# Fitting a minibinder to a DUF4160 domain-containing protein

How can a small protein cover exposed hydrophobic side chains, pair with open strand edges and suit the charges scattered among them, all at once? That is the problem posed by this site on a DUF4160 domain-containing protein from Enterobacterales. The binder is an 83-residue minibinder of helices and strands.

Target sequence: MKICSVYGTDIVMFTRDEHCPPHVHANTNNCDLRIEFSFLHNDVRLLDATPVKNKPKIRDIQALCAEMKKEVNLTKVREAWVSVIGNVCLKNKYLFCFENELLLEPEYMDKKILNANYDSKQKVTILTIEGISETIEVEL

Starting binder sequence: SLEDIIDNTDSEKVLIEIAKMLGKEIKKNGPTKEVYKLMSKILKKLAPSNIQLIYDEETGEVEPVRTKSQGEFTKNGEPIIHN

A model of the two together, with the target as the first chain:
Amino acid sequence: MKICSVYGTDIVMFTRDEHCPPHVHANTNNCDLRIEFSFLHNDVRLLDATPVKNKPKIRDIQALCAEMKKEVNLTKVREAWVSVIGNVCLKNKYLFCFENELLLEPEYMDKKILNANYDSKQKVTILTIEGISETIEVEL
Amino acid sequence: SLEDIIDNTDSEKVLIEIAKMLGKEIKKNGPTKEVYKLMSKILKKLAPSNIQLIYDEETGEVEPVRTKSQGEFTKNGEPIIHN
Repeated sequence: MKICSVYGTDIVMFTRDEHCPPHVHANTNNCDLRIEFSFLHNDVRLLDATPVKNKPKIRDIQALCAEMKKEVNLTKVREAWVSVIGNVCLKNKYLFCFENELLLEPEYMDKKILNANYDSKQKVTILTIEGISETIEVEL
Repeated sequence: SLEDIIDNTDSEKVLIEIAKMLGKEIKKNGPTKEVYKLMSKILKKLAPSNIQLIYDEETGEVEPVRTKSQGEFTKNGEPIIHN
């Protein structure tokens, strides 16, 4: 699925056999670039380049990432990822918590993220956290 | 000391950078009471800005996130979440 283009280079989301973290592909200079996006923030970064010897100049990578950071493209890719892959890739992630007024340090301050749902209309990722009765909304 | 830096800074950037260092420490050497104490201080200073911290146990990476609620607990130790 094509998400966008930068100077003739297509940025595409593969629809089969993709794994976390959330990412897209750009092929340029006989090099496959995996570009990571997030359901927790709006930053976009290069994961890897294969083969490394054909890695594009940093300026070209930055242009790809900057285009992907655009709201329309992030919304499109996030919706597509959830539709095809079915999750937001928050397995093995924990929320750090603390107690108000007294910094009582329980043996484990981190709470496991049990589930996450992307809401593109509200521009939030809604988290369900182990041991917390209410959901947490991460602003995007 | 690292605790003194945390206590005396108002910089979110500095607090987040220290939290990322502490996440790597937890991954490398496991959590300790001292590290959790420092992390708790950081979280308390970040809470007014609605910044919470997410930890990846596979990598030790700490990611700040902005939420609609502060990361606070009730008197009974339950987290407070504002929608």

All structures and changes in binding described here are computed predictions, not measurements. Each design is compared with the running best, initially the starting binder, and every mutation is in the binder.

## Design 1: Y36H and L43M

What do Y36H and L43M together do to predicted binding?

Result: Very little, and neither is kept.

Both lie in the binder's third helix. Tyr36 rests against target Met109 and hydrogen-bonds to Asp110, whereas histidine meets target Glu107 and Tyr108, bonding to the latter's backbone. Met43 covers the same target stretch as leucine, Phe96 to Phe98. The new contacts seem a fair exchange for the old.

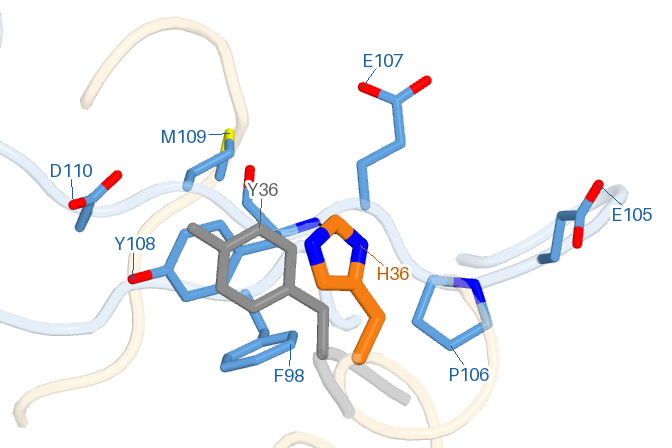
Y36H near target Glu107, Tyr108, Met109 and Asp110, with the old side chain gray, the new one orange and target residues blue. Only one of the repeated predictions is pictured each time, with dashes for its possible hydrogen bonds; the description keeps to bonds found in a majority of the models.

## Design 2: G71I

Is predicted binding lost with G71I?

Result: No, the prediction improves, and this becomes the running best.

Gly71, in the binder's third strand, only grazes target Phe98. Isoleucine supplies a side chain that settles against target Ile136, and this hydrophobic contact plausibly explains the gain. Other contacts shift too: binder Ile54 picks up target Leu95, while binder Lys44 leaves target Phe98.

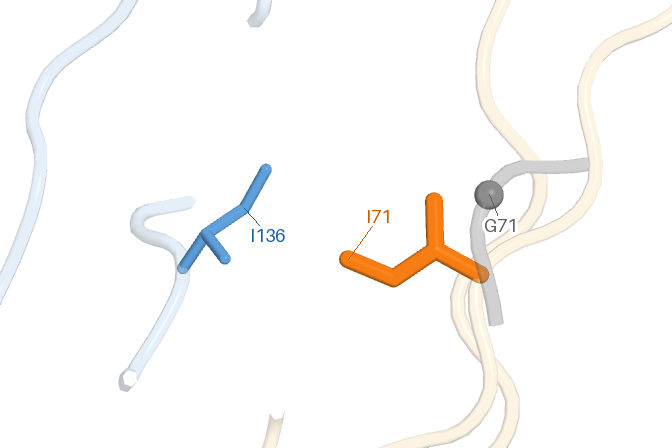
G71I beside target Ile136.

## Design 3: P31V

Before P31V goes on an order sheet, is it expected to hurt binding?

Result: No, it is essentially neutral in the prediction. Proline stays.

In a binder loop, Pro31 just brushes target Pro106. Valine makes a nonpolar contact with target Met109, and binder Tyr36 gains a hydrogen bond to the backbone of target Glu99. Binder Phe73 loses target Leu95, however, and the rearrangement brings no clear benefit.

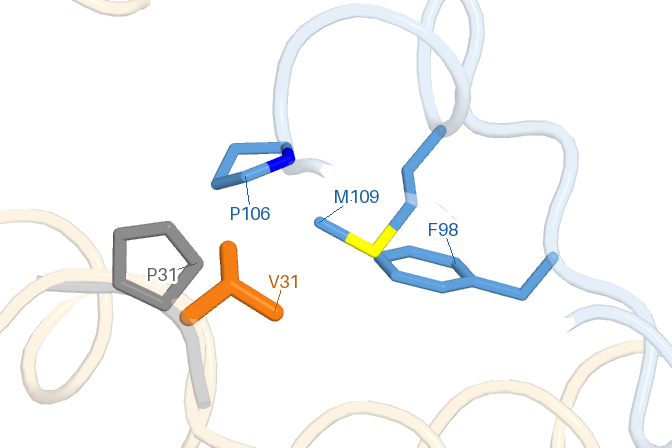
P31V with target Phe98, Pro106 and Met109.

## Design 4: I54R

Imagine a binder that differs from the running best only by I54R. How would its predicted affinity compare?

Result: Predicted affinity is far lower, and the mutation is dropped.

Ile54, on the binder's first strand, nestles among target Leu40, Lys93, Leu95 and Ile113. The arginine variant yields no reliable model of the complex, so its contacts are unknown. A likely cause is the cost of forcing a long, charged side chain into mostly hydrophobic surroundings.

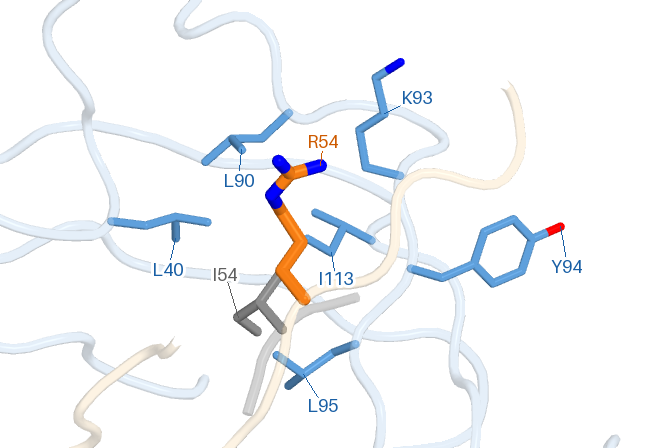
I54R with target Leu40, Lys93, Leu95 and Ile113.

## Design 5: V62I and P79I

Should the pair V62I and P79I count as a predicted gain in binding?

Result: No, computed binding is about the same, and neither is kept.

In the binder's second strand, Ile62 reaches target Phe96, which valine scarcely touches. In its fourth strand, Ile79 keeps proline's contact with target Ile132 and adds Lys111. Binder Phe73 meanwhile loses target Leu95. Added packing does not always improve a design.

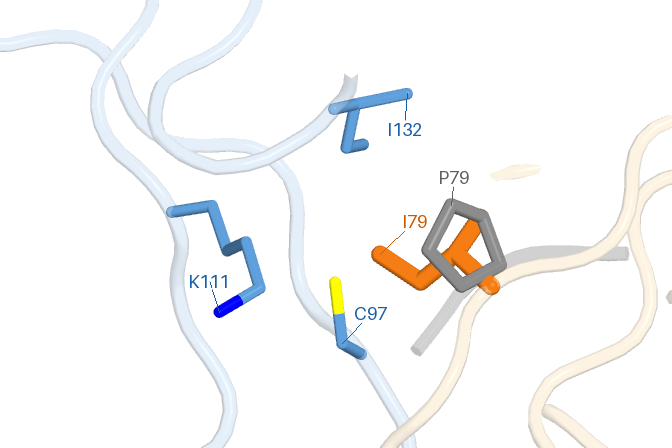
P79I with target Cys97, Lys111 and Ile132.

## Design 6: L43I

What consequence does L43I have for modelled binding?

Result: None of note; the running best stands.

From the binder's third helix, Leu43 lies against target Phe96 and Phe98. Isoleucine, which branches closer to the backbone, retains only Phe96. Since methionine is also tolerated in design 1, the exact shape of this hydrophobic side chain appears to matter little.

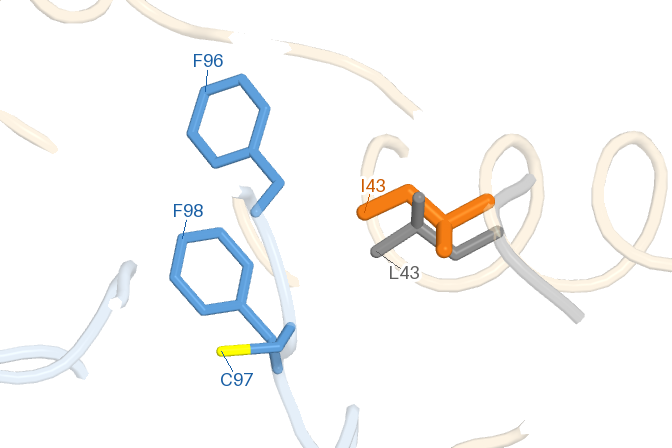
L43I with target Phe96, Cys97 and Phe98.

## Design 7: K33N

Is binding predicted to decline with K33N?

Result: No, it is preserved in the model, though the mutation is not carried forward.

Lys33, in the binder's third helix, only skims target Leu104, and asparagine is similarly marginal beside target Leu103 and Leu104. Binder Tyr36 also slips away from target Leu104. Removing the charge probably costs little because the lysine is hardly engaged.

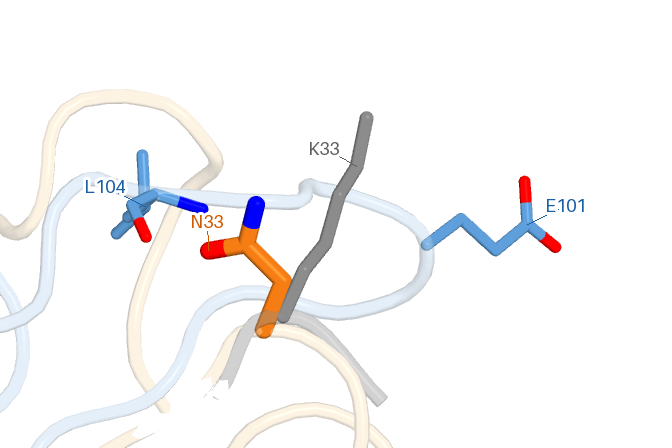
K33N with target Glu101 and Leu104.

## Design 8: E57R

Before ordering E57R, should we expect it to hurt binding?

Result: No, it is predicted to help. It joins G71I in the running best.

Glu57, in the loop after the binder's first strand, lies against target Asn92 and Tyr94 and hydrogen-bonds to the tyrosine. Arginine gives up that bond but keeps the Tyr94 packing and a backbone hydrogen bond with Asn92. It also forms a salt bridge with target Asp110, and this matching of opposite charges is the likeliest source of the gain.

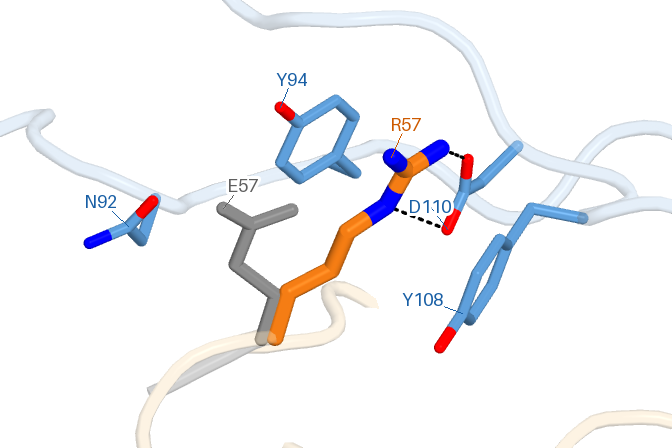
E57R with target Asn92, Tyr94 and Asp110.

## Design 9: S69Q

Suppose S69Q is the only change to the running best. How does modelled affinity compare?

Result: Modelled affinity is comparable, so serine stays.

Ser69 sits in a binder loop without a consistent partner. The longer glutamine hydrogen-bonds to the backbone of target Thr135 and Glu137 and leans on Ile136, while binder Glu63 loses target His41. The new bonds may merely replace those that the same groups would make with water.

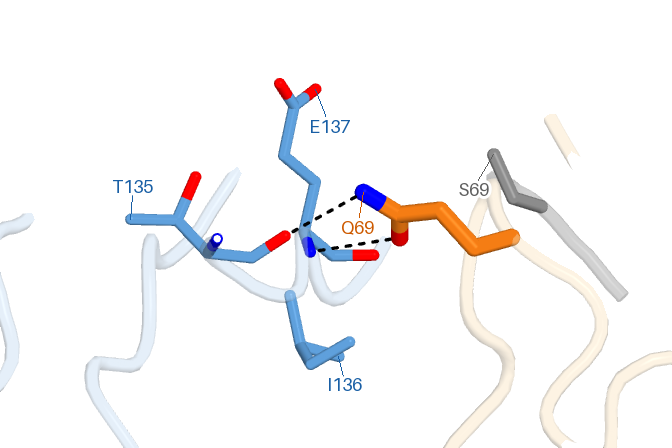
S69Q with target Thr135, Ile136 and Glu137.

## Design 10: I54W

Should I54W be considered a predicted gain-of-binding variant?

Result: No, predicted binding falls sharply, and isoleucine stays.

On the binder's first strand, tryptophan keeps target Leu40, Leu95 and Ile113, loses Lys93, and extends to Tyr94, Leu127 and Ile129. Contacts alone do not explain so large a drop. The bulky ring may strain a space suited to isoleucine, which suggests that being hydrophobic is not enough here.

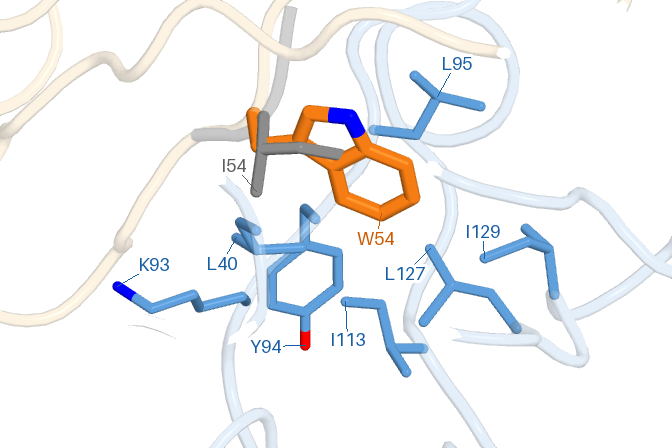
I54W with target Leu40, Leu95, Ile113, Leu127 and Ile129.

## Design 11: Y36H

What effect does Y36H alone have on computed binding?

Result: Computed binding is roughly unchanged, and tyrosine stays.

In the running best, Tyr36 of the third helix touches target Pro106 and Met109. Histidine keeps both, adds target Phe98 and Glu107, and hydrogen-bonds to the Glu107 backbone. As in design 1, either polar aromatic ring seems able to find partners on this surface.

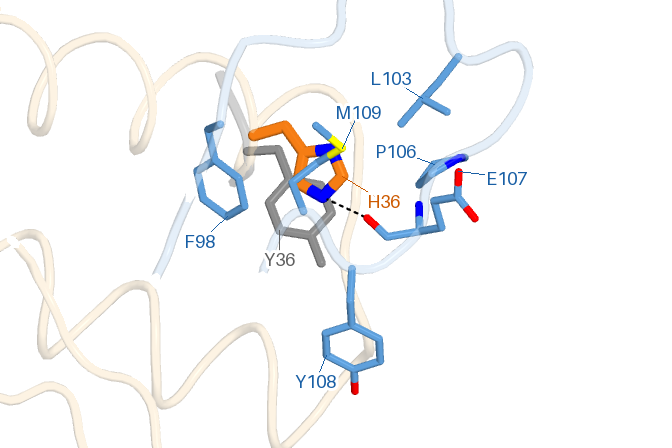
Y36H with target Phe98, Pro106, Glu107 and Met109.

## Design 12: I54P

Is predicted binding lost with I54P?

Result: Yes, it declines steeply in the model, and the mutation is rejected.

Proline holds on to target Leu40 and Leu95 but loses Lys93 and Ile113. Next door, binder Leu53 stops packing against target Phe96. Proline fits poorly in strands, so it probably both underfills the site and distorts a segment whose flanking residues pair with the target's backbone.

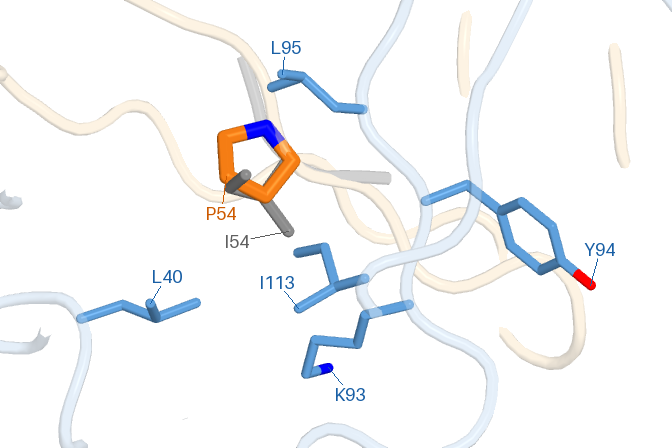
I54P with target Leu40, Lys93, Leu95 and Ile113.

## Design 13: D56E

If D56E is up for ordering, is there a predicted cost to binding?

Result: No, the prediction is essentially neutral. Aspartate stays.

Asp56, on the binder's first strand, forms a salt bridge with target Lys93. Glutamate has the same charge but makes only glancing contact with Lys93 and Asn92, and binder Arg57 and Glu58 lose hydrogen bonds to target Asn92. These polar links appear dispensable.

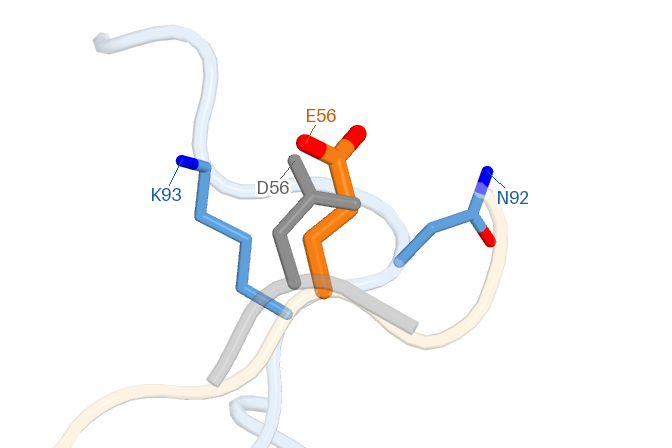
D56E with target Asn92 and Lys93.

## Design 14: P31V and I71L

Picture the running best with both P31V and I71L. How would its expected affinity compare?

Result: Expected affinity is higher. Both are carried forward, alongside E57R.

In the binder's loop, Val31 meets target Pro106 and Met109, where proline has no lasting contact. In its third strand, Leu71 lies against target Ile132 in place of Ile136. Binder Ile26 also gains target Phe98 and Met109. Better hydrophobic coverage may be responsible. P31V alone is neutral in design 3, but that background lacks Arg57 and I71L is never tested alone, so neither mutation can take sole credit.

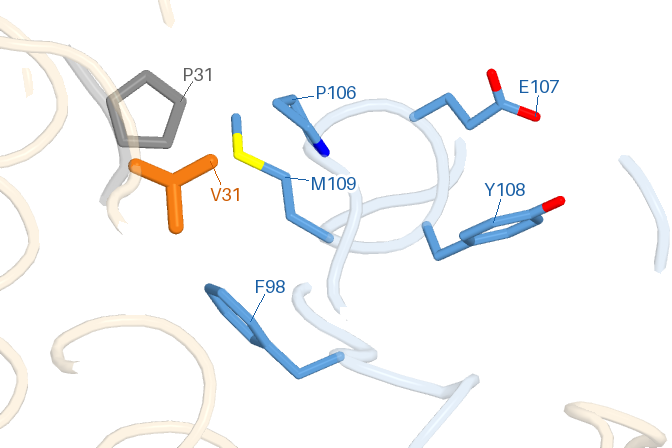
P31V with target Phe98, Pro106, Tyr108 and Met109.

## Design 15: R66F and F73M

Do R66F and F73M make a predicted gain-of-binding variant?

Result: No, predicted binding holds level, and neither is kept.

Position 66, in the binder's second strand, bonds to target Glu139 backbone to backbone, which works with either side chain. In the third strand, Met73 keeps phenylalanine's contacts with target Cys97 and Lys111, trades Glu99 for Tyr108, and adds a backbone hydrogen bond with Phe98. Methionine seems an adequate nonpolar substitute.

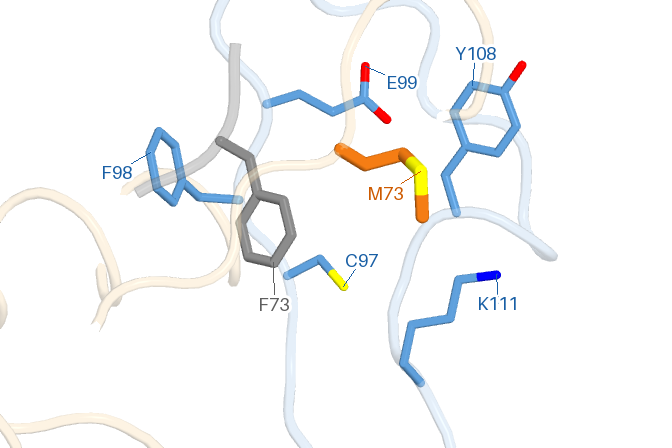
F73M, with the old binder overlaid on the new pose, near target Cys97, Phe98, Glu99, Tyr108 and Lys111.

## Design 16: R57P

What consequence does R57P have for predicted binding?

Result: Predicted binding becomes weaker, so arginine stays.

Proline in this binder loop still touches target Tyr94, but the salt bridge to target Asp110 is gone. Together with design 8, this suggests that the positive charge matters, although proline's rigid backbone may add to the penalty.

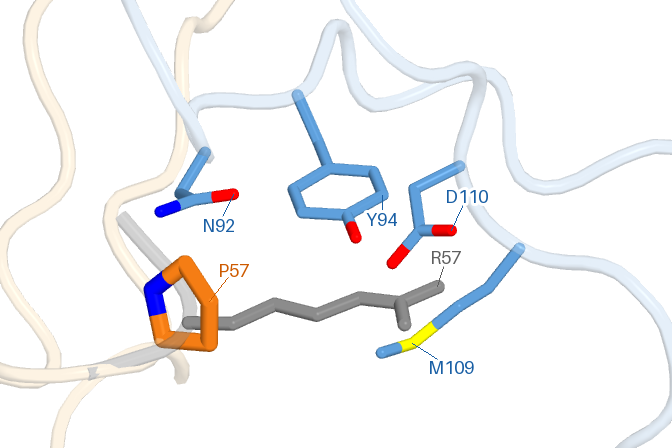
R57P with target Asn92, Tyr94 and Asp110.

## Design 17: Y55E

Is modelled binding lost with Y55E?

Result: Yes, modelled binding declines, and tyrosine stays.

Tyr55, on the binder's first strand, lies against target Phe96 and Met109. Glutamate keeps the Phe96 contact and the backbone bond with target Tyr94, but loses Met109 and brings a negative charge close to target Asp110. Repulsion and the missing aromatic ring probably both contribute.

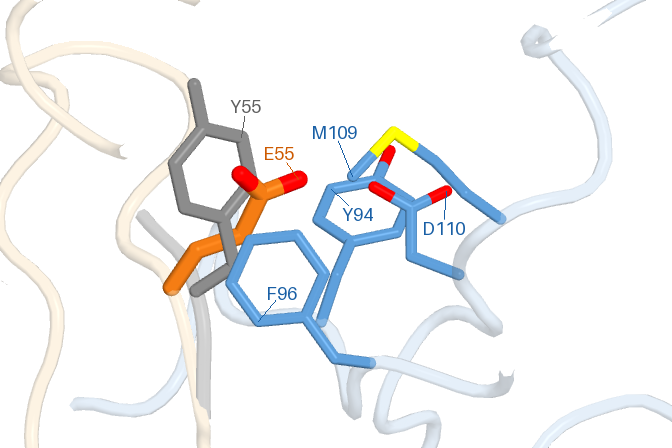
Y55E with target Tyr94, Phe96, Met109 and Asp110.

## What this target wants from a binder

The overall best is design 14, which differs from the start by P31V, E57R and G71L. Its predicted binding is far better than the starting binder's, and its interface is modelled with confidence.

Final binder sequence: SLEDIIDNTDSEKVLIEIAKMLGKEIKKNGVTKEVYKLMSKILKKLAPSNIQLIYDRETGEVEPVRTKSQLEFTKNGEPIIHN

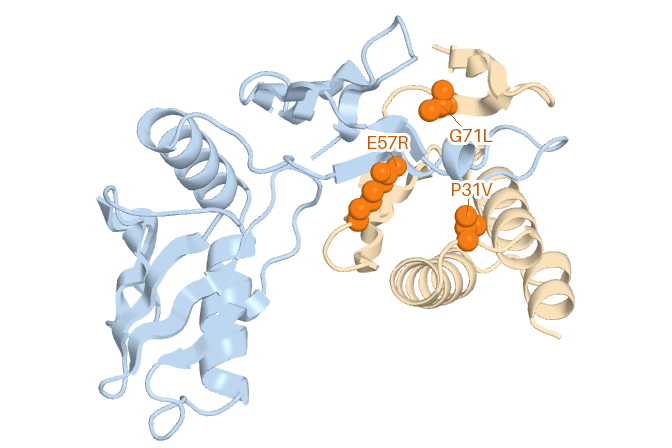
The final complex, with the target pale blue, the binder pale orange and the side chains that differ from the start as orange spheres.

The predictions favor a binder built around strand pairing. Binder Leu53 and Tyr55 bond to the backbone of target Phe96 and Tyr94, while binder Arg66 and Lys68 do the same with target Glu139 and Glu137. The most sensitive position tested is binder 54, where isoleucine fits among target Leu40, Lys93, Leu95 and Ile113. Charged arginine, bulky tryptophan and strand-breaking proline are all strongly disfavored there.

Near target Asp110, the predictions favor aromatic tyrosine at binder 55 and positively charged arginine at 57. They argue against glutamate at either position and against proline at 57.

They also favor a branched hydrophobic side chain at binder 71, facing target Ile132 or Ile136. The best combination tested pairs Leu71 with binder Val31, which covers target Pro106 and Met109. Binder positions 33, 36, 43, 56, 62, 66, 69, 73 and 79 accept the substitutions tried without a clear predicted gain, so extra contacts there are not by themselves a reason to keep a mutation.